# Designing a minibinder against a DUF2508 family protein

How does a small protein grip a helical surface where greasy and charged side chains sit side by side? On this DUF2508 family protein from Bacillota, phenylalanine, leucine and isoleucine lie among lysines and acids. A binder has to cover the nonpolar groups without cutting charges off from water or from a partner.

All structures and binding outcomes here come from computation, and none from experiment.

The target sequence: MPRKRTLKYDIENKKIIKEIKAAQLEIKHAENFFQFVSDPELVDVAIYDLEAKKSKYSYLIRVAKEKGIKNSLEDCLIESLAK

The starting design, a helical minibinder of 94 residues: SDFDESLLRFVDFLVFLLRIGRVLARRPGVSGDERREFAQFVMRLAERFGRDIERAARREGSIGEEFERSDLSPALRELALDALEEVRREAAAQ

Computed backbone of the complex, before any changes:
């Protein structure tokens, strides 16, 4: 019989890593917002969006560290550099 | 670790570049063509530093040198340097 607490932690950890990968991808694609810098209103949107992505990424990294998700977190961060 | 902090500093670098662009976008003497020229330059700059995020994080204060060595028109380069100083003053007033 599976231990619900262990299975729940495995599911939660995989979900957190997936969210970190998504947040990294959003940050990498933020370079495309520089094409909007010629528009005074759209540049403000880009700045707010990037600040929000930073806050979300910071939160997810902190949660992963608190849960002790070391190896998967390091692999995820290394992959973001490799392209 | 240091890598996660480097990615956060890369986002700060991008926001800093966008704030410079915002100053230029609001300045009445800057043409739409100049704004697009600046946007293309900072996009290339962001791509270059994105490939070496740890190196980008250690190059705080190099933005002025990147503008001075750039292929931006001389008039736009001076406007970008003026905008950089305005953004620095805003950050220091926080």
């Amino acid at each position: 019989m599976p231990r619900k607490r262990t299975l729940k932690y495995d599911i939660e950890n995989k979900k957190i890593i997936k969210e970190i990968k998504a947040a990294q991808l959003e940050i990498k694609h933020a370079e495309n917002f520089f094409q909007f810098v010629s528009d005074p209103e759209l540049v403000d949107v880009a700045i707010y969006d990037l600040e929000a992505k930073k806050s979300k990424y910071s939160y997810l990294i902190r949660v992963a560290k608190e849960k002790g998700i070391k190896n998967s977190l390091e692999d995820c961060l290394i992959e973001s550099l490799a392209k | 670790s240091d890598f996660d902090e480097s990615l956060l500093r890369f986002v700060d670098f991008l926001v800093f570049l966008l704030r410079i662009g915002r100053v230029l976008a609001r300045r009445p003497g800057v043409s739409g063509d100049e704004r697009r020229e600046f946007a293309q330059f900072v996009m290339r700059l962001a791509e270059r530093f994105g490939r070496d995020i740890e190196r980008a994080a250690r190059r705080e204060g190099s933005i002025g040198e990147e503008f001075e060595r750039s292929d931006l028109s001389p008039a736009l380069r001076e406007l970008a340097l003026d905008a950089l100083e305005e953004v620095r003053r805003e950050a220091a007033a926080q």

In each round, a script makes substitutions in the template, the best binder so far, and the variant is compared with it.

## Round 1

Four binder residues change: Leu18 to Met in helix 1, and Arg35 to Gln, Ala46 to Asn and Glu47 to Asn in helix 2. Leu18 lies against the target's Phe34, Ala46, Ile47 and Leu50. The other three sit by target Ser38, Phe34 and Glu31, respectively.

The variant ranks worse. Met18 keeps leucine's partners, but binder Asn46, Leu14 and Leu17 all lose target Phe34. Uncovering that ring may outweigh relief from the repulsion between binder Glu47 and target Glu31.

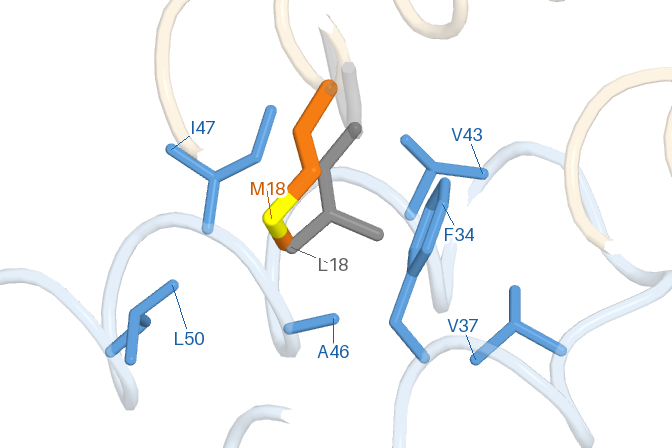
Leu18 to Met near target Phe34, Ile47 and Leu50, with the old side chain gray, the new one orange and target residues blue. Dashes in these pictures mark polar contacts in a single prediction; the discussion ignores those that don't recur across predictions.

## Round 2

Next come Leu14 to Asp, Arg22 to Ile, Arg26 to Phe and Ala46 to Val. Binder Leu14 and Ala46 touch target Phe34, with Leu14 also reaching Leu50. Both arginines form salt bridges with target Asp44.

Predicted binding is greatly reduced, and no reliable bound arrangement emerges. Pushing a charge into a nonpolar patch and stripping Asp44 of its partners could each be costly.

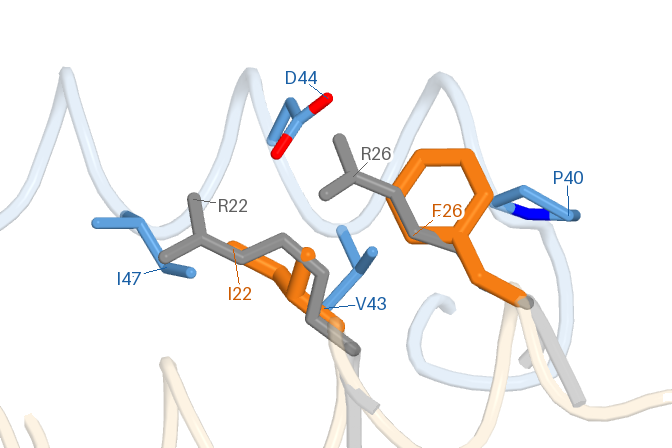
Arg22 to Ile and Arg26 to Phe, overlaid on the template's pose near target Val43, Asp44 and Ile47.

## Round 3

This round tries Leu7 to Val, Leu14 to His, Val15 to Ala and Val42 to Gln. In helix 1, Leu7 meets the target's Gln24, Ile27 and Tyr57. The other three cover target Phe34, Leu50 or both.

Computed binding drops steeply, leaving the binder's placement uncertain. Every replacement is smaller or more polar, so the nonpolar face probably erodes in several places.

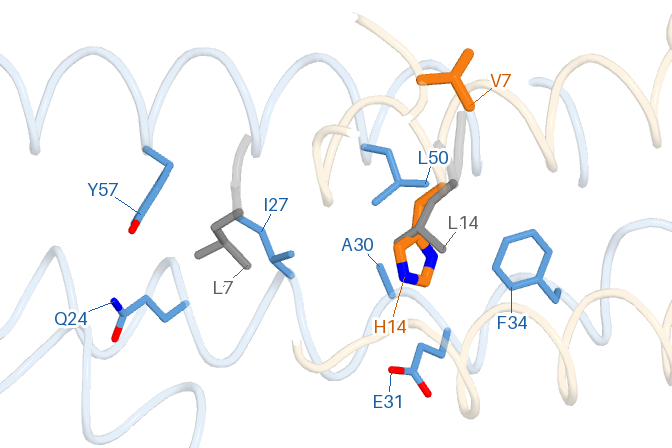
Leu7 to Val and Leu14 to His, overlaid on the template's pose near target Ile27, Phe34, Leu50 and Tyr57.

## Round 4

Arg51 to Gln changes a helix 2 residue that only grazes the target's last residue, Lys83.

The substitution is predicted to be harmless, but brings no gain and is not kept. Gln51 has no lasting target contact, which suggests a peripheral position.

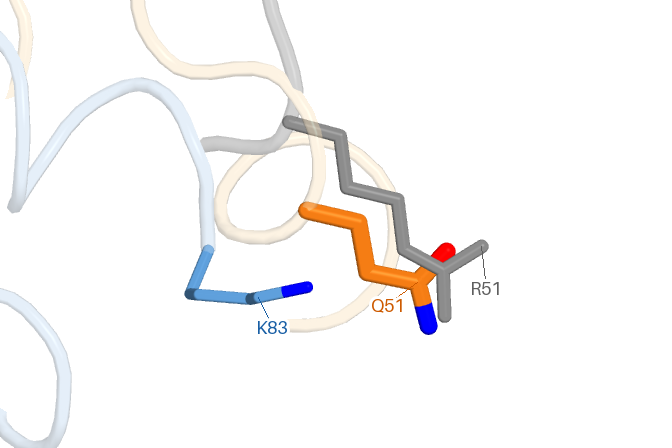
Arg51 to Gln beside target Lys83.

## Round 5

Helix 1 receives Asp4 to Phe, Leu14 to Gly, Leu18 to Met and Arg26 to Lys. Asp4 pairs with target Lys65 and Arg26 with target Asp44, while both leucines cover target Phe34 and Leu50.

This is expected to be a much weaker binder, with no trustworthy model of the complex. Glycine removes a packing side chain and tends to loosen helices, though losing Asp4's charge may matter too.

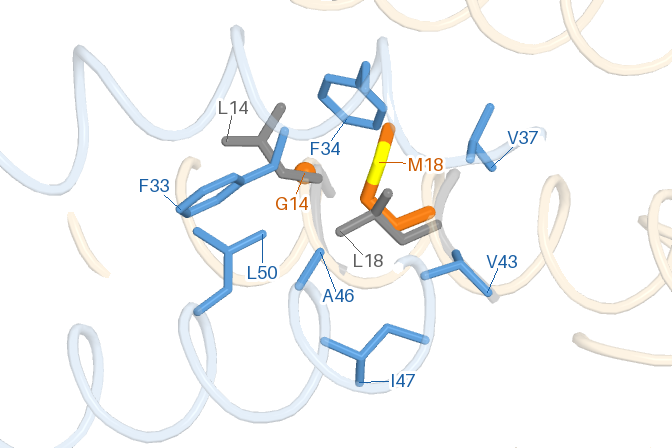
Leu18 to Met and Leu14 to Gly, overlaid on the template's pose near target Phe34, Ile47 and Leu50.

## Round 6

Arg36 to Met alters a residue early in helix 2 that brushes Ser38, in a target loop.

Predicted binding is improved, and this variant becomes the template. Met36 makes the same faint contact, so the contacts do not explain the gain. Removing a charge next to binder Arg35 might ease local repulsion.

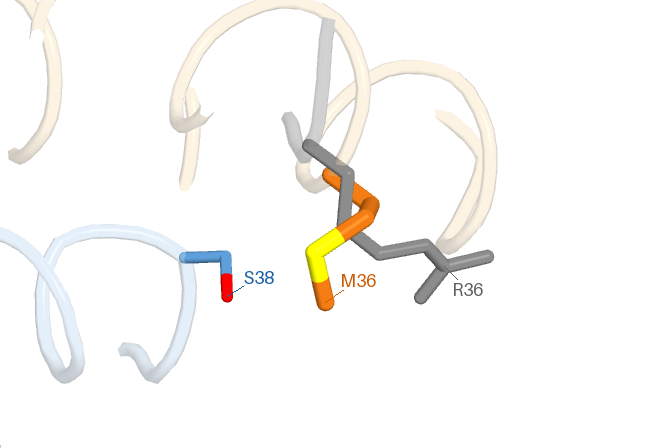
Arg36 to Met beside target Ser38.

## Round 7

The substitutions, all in helix 1, are Leu7 to Pro, Leu8 to Ile, Leu18 to His and Ala25 to Ile. Leu7 and Leu8 share target Tyr57, and Ala25 rests on target Pro40. In this template, Leu18 nestles among the target's Phe33, Phe34, Val37, Ala46 and Ile47.

The variant ranks far worse and cannot be placed with confidence. Proline may disrupt the helix, and polar histidine seems poorly suited to such greasy surroundings.

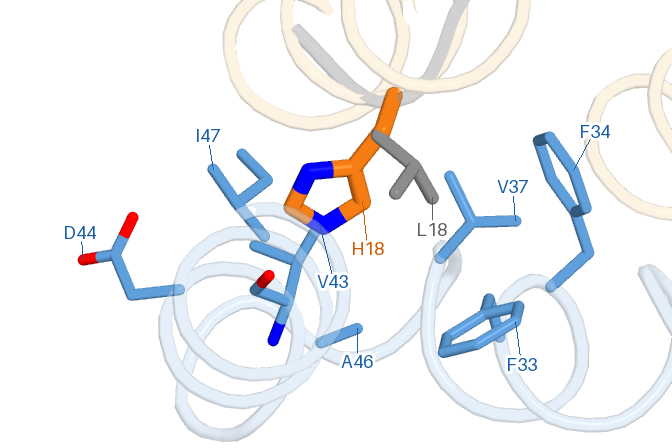
Leu18 to His, overlaid on the template's pose near target Phe33, Phe34, Val37 and Ile47.

## Round 8

Arg19 to Lys swaps the helix 1 residue that forms a salt bridge with target Glu51.

Predicted binding is essentially unchanged, and the template stays. Lys19 keeps the bridge and also leans on target Ile47, so either positive side chain appears to serve.

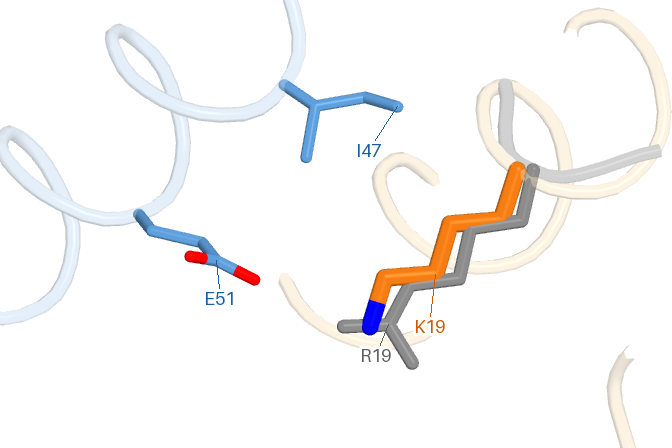
Arg19 to Lys near target Ile47 and Glu51.

## Round 9

Now helix 1 takes Leu8 to Ala, Asp12 to Ala, Leu18 to Trp and Gly21 to Asn. Leu8 presses against target Lys54 and Tyr57, and Asp12 pairs with that lysine. Leu18 occupies the cluster around target Phe34, while Gly21 skims target Val37.

Computed binding goes down sharply, with no dependable docking. The alanines give up packing and a salt bridge, while tryptophan and asparagine may crowd the interface.

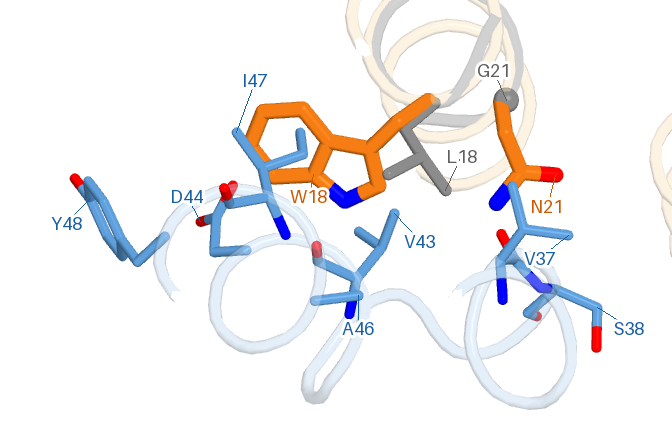
Leu18 to Trp and Gly21 to Asn, overlaid on the template's pose near target Val37, Val43 and Ile47.

## Round 10

This variant combines Leu7 to Phe, Arg19 to Lys, Arg35 to Thr and Glu47 to Asn. Leu7 contacts target Gln24, Ile27 and Tyr57, and Arg19 pairs with target Glu51. Arg35 lies on target Ser38, and Glu47 just reaches target Glu31.

It ranks better, and all four substitutions enter the template. Phe7 keeps leucine's partners and adds target Lys28, while binder Leu18 regains target Leu50. Thr35 stays on Ser38, Lys19 only brushes Glu51, and Asn47 removes a negative charge near Glu31. Fuller packing and less repulsion are both plausible, but this round cannot separate them.

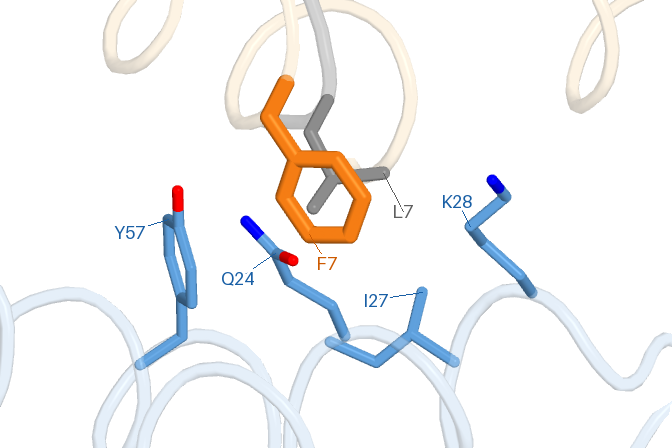
Leu7 to Phe among target Gln24, Ile27, Lys28 and Tyr57.

## Round 11

Val11 to Leu enlarges a helix 1 side chain lying among target Ile27, Leu50 and Lys54.

The change is predicted to be very harmful. Leu11 loses Leu50, and the damage spreads: binder Phe7, Leu18 and Ala46 lose target Lys28, Leu50 and Phe34, respectively. In this setting, the longer side chain probably props the helices apart.

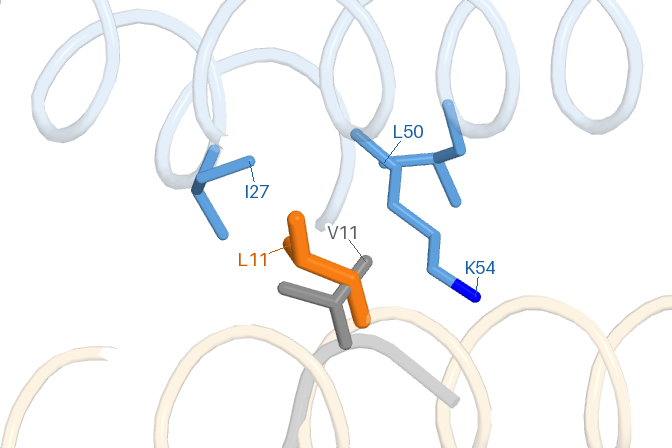
Val11 to Leu among target Ile27, Leu50 and Lys54.

## Round 12

Phe7 to Leu restores the original residue where the ring meets target Gln24, Ile27, Lys28 and Tyr57.

Predicted binding is sharply reduced. Leu7 no longer reaches Lys28, and binder Leu18 slips off target Leu50, undoing packing gained in round 10. This isolates phenylalanine's contribution: its broad ring likely fills the space better and helps seat the helix.

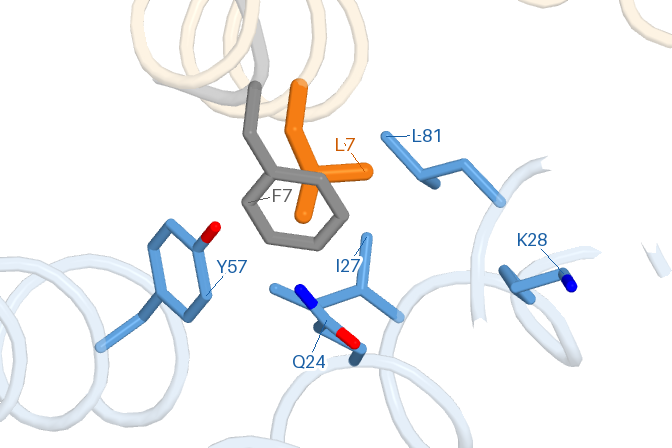
Phe7 to Leu near target Gln24, Ile27, Lys28 and Tyr57.

## Round 13

Here the substitutions are Leu17 to Trp, Arg22 to Trp, Thr35 to Tyr and Met43 to Lys. Binder Leu17 and Met43 cover target Phe34, and Thr35 touches target Ser38. Arg22 lies across target Val43 and Ile47 while pairing with Asp44.

The variant ranks much worse, and the binder shifts position. Trp17 finds no stable partner, Trp22 cannot form the salt bridge, and Lys43 hydrogen-bonds to target Gln35. Tyr35 adds target Val43, but that apparently cannot offset the packing lost around Phe34.

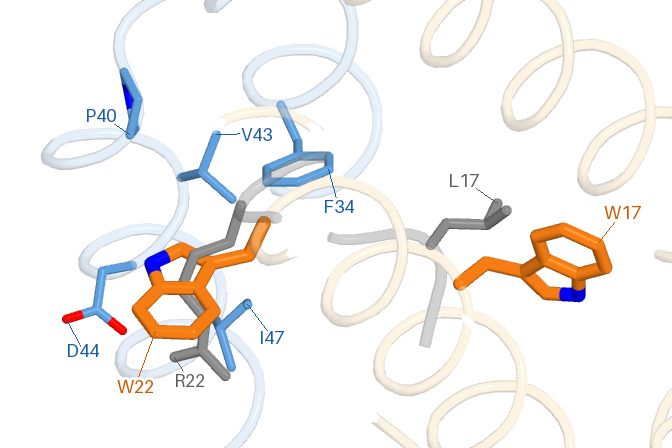
Arg22 to Trp and Leu17 to Trp near target Phe34, Val43, Asp44 and Ile47.

## Round 14

Asp33 to Leu changes a residue near the start of helix 2 with no persistent target contact.

Computed binding goes down. Leu33 finds no partner either, and binder Phe7 loses target Lys28. The cause is unclear, though acidic residues often stabilize the start of a helix.

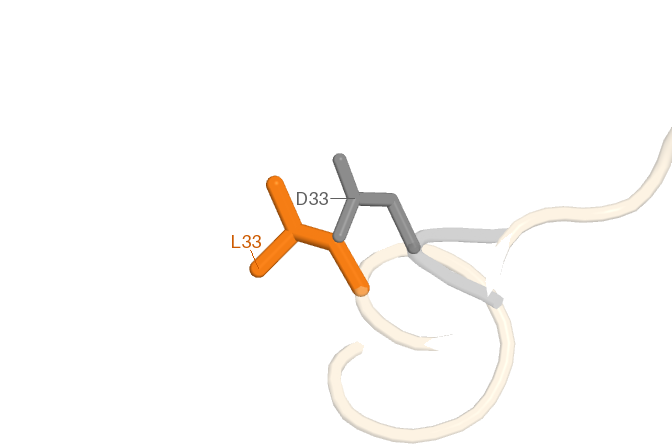
Asp33 to Leu, with no target residue close enough to draw.

## Round 15

Phe7 to Leu and Val11 to Leu return, joined by Thr35 to Lys and Ala46 to Pro. The first two positions share target Ile27, binder Thr35 touches target Ser38, and binder Ala46 touches target Phe34.

A weaker binder is expected, though the loss is smaller than with either leucine alone. Leu7 lacks target Lys28, Lys35 only grazes Ser38, and Pro46 stays on Phe34. Leu11 keeps target Leu50 this time, perhaps because shrinking position 7 makes room, although the other substitutions cloud that reading.

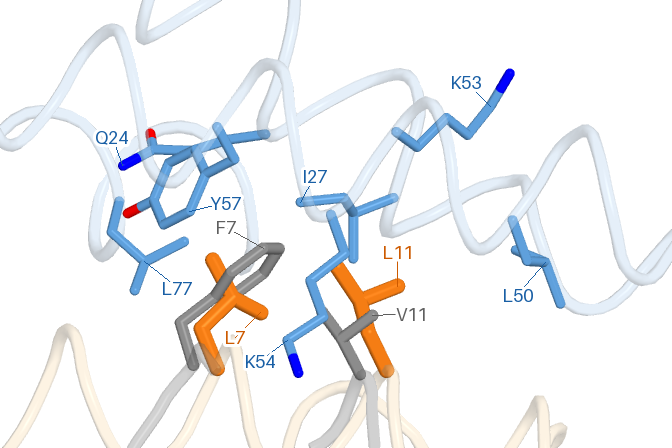
Phe7 to Leu and Val11 to Leu near target Ile27, Leu50, Lys54 and Tyr57.

## Round 16

Phe41 to Ala trims a helix 2 residue that makes no consistent contact with the target.

The variant ranks worse. Ala41 also stays clear of the target, while binder Ala25 loses target Pro40 and Thr35 gains target Val37. The ring may brace the binder's own helices.

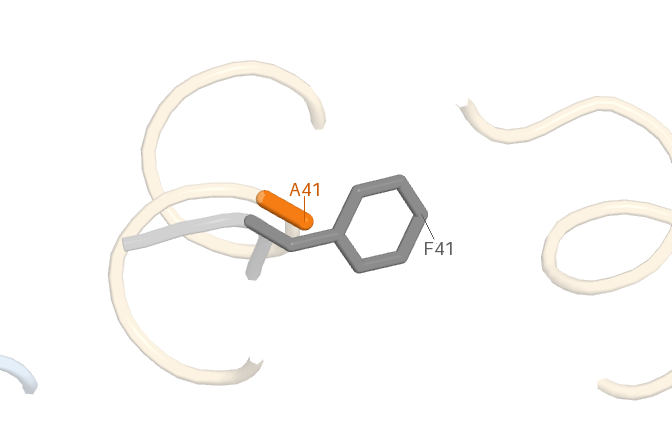
Phe41 to Ala, with no target residue near enough to show.

## Round 17

Phe10 to Leu replaces a helix 1 ring that lightly touches target Ile27 and Lys28.

This is predicted to be harmful. Leu10 loses those contacts, and binder Phe7, Leu18 and Arg22 lose target Lys28, Leu50 and Ile47, respectively. Phe10 may hold its neighbors in position.

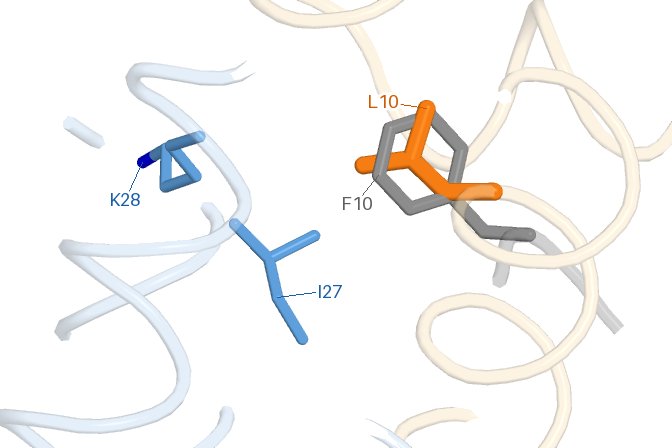
Phe10 to Leu near target Ile27 and Lys28.

## Round 18

This round brings Val11 to Ala, Arg22 to Ser, Arg26 to Lys and Ala39 to Arg. Val11 sits among target Ile27, Leu50 and Lys54, and both arginines pair with target Asp44. Ala39, in helix 2, skims target Phe34, Val37 and Ser38.

Predicted binding falls heavily. Ala11 retains only Lys54, and neither Ser22 nor Lys26 bridges to Asp44. Arg39 settles against target Phe34, Gln35 and Val37, evidently too little to compensate.

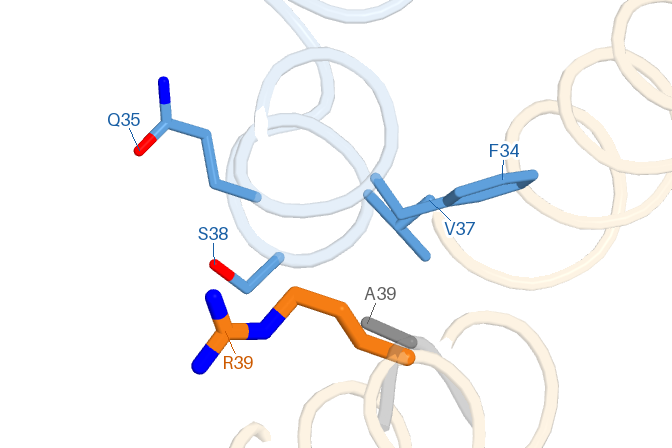
Ala39 to Arg near target Phe34, Gln35, Val37 and Ser38.

## What this target wants from a binder

The best design comes from round 10 and carries Leu7 to Phe, Arg19 to Lys, Arg35 to Thr, Arg36 to Met and Glu47 to Asn. It ranks far better than the start, with a confidently predicted interface.

The final sequence: SDFDESFLRFVDFLVFLLKIGRVLARRPGVSGDETMEFAQFVMRLANRFGRDIERAARREGSIGEEFERSDLSPALRELALDALEEVRREAAAQ

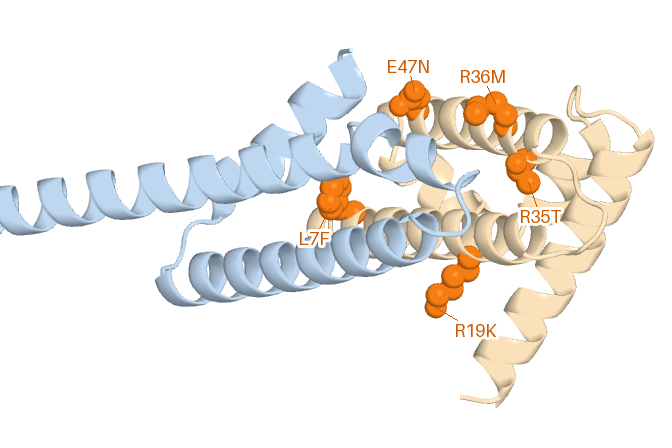
The final complex, with the target pale blue, the binder pale orange and side chains that differ from the start as orange spheres.

The predictions favor a closely fitted nonpolar stripe along binder helix 1. Position 7 prefers phenylalanine to leucine against target Gln24, Ile27, Lys28 and Tyr57, while position 11 prefers compact valine beside target Leu50. Binder Leu14, Leu17, Leu18, Val42, Met43 and Ala46 surround target Phe34. Keeping them nonpolar and similar in size looks safest, though they were only changed in groups.

Complementary charges border that stripe in the model: binder Asp4 meets target Lys65, Asp12 meets Lys54, and Arg22 and Arg26 meet Asp44. These too were never tested singly. Position 19 accepts arginine or lysine, and position 36 favors methionine over arginine.

The predictions argue against polar or oversized groups in the nonpolar patch, glycine or proline in the stripe, and abandoning target Asp44. They also favor keeping binder Phe10, Asp33 and Phe41, which seem to support the interface while touching the target little or not at all.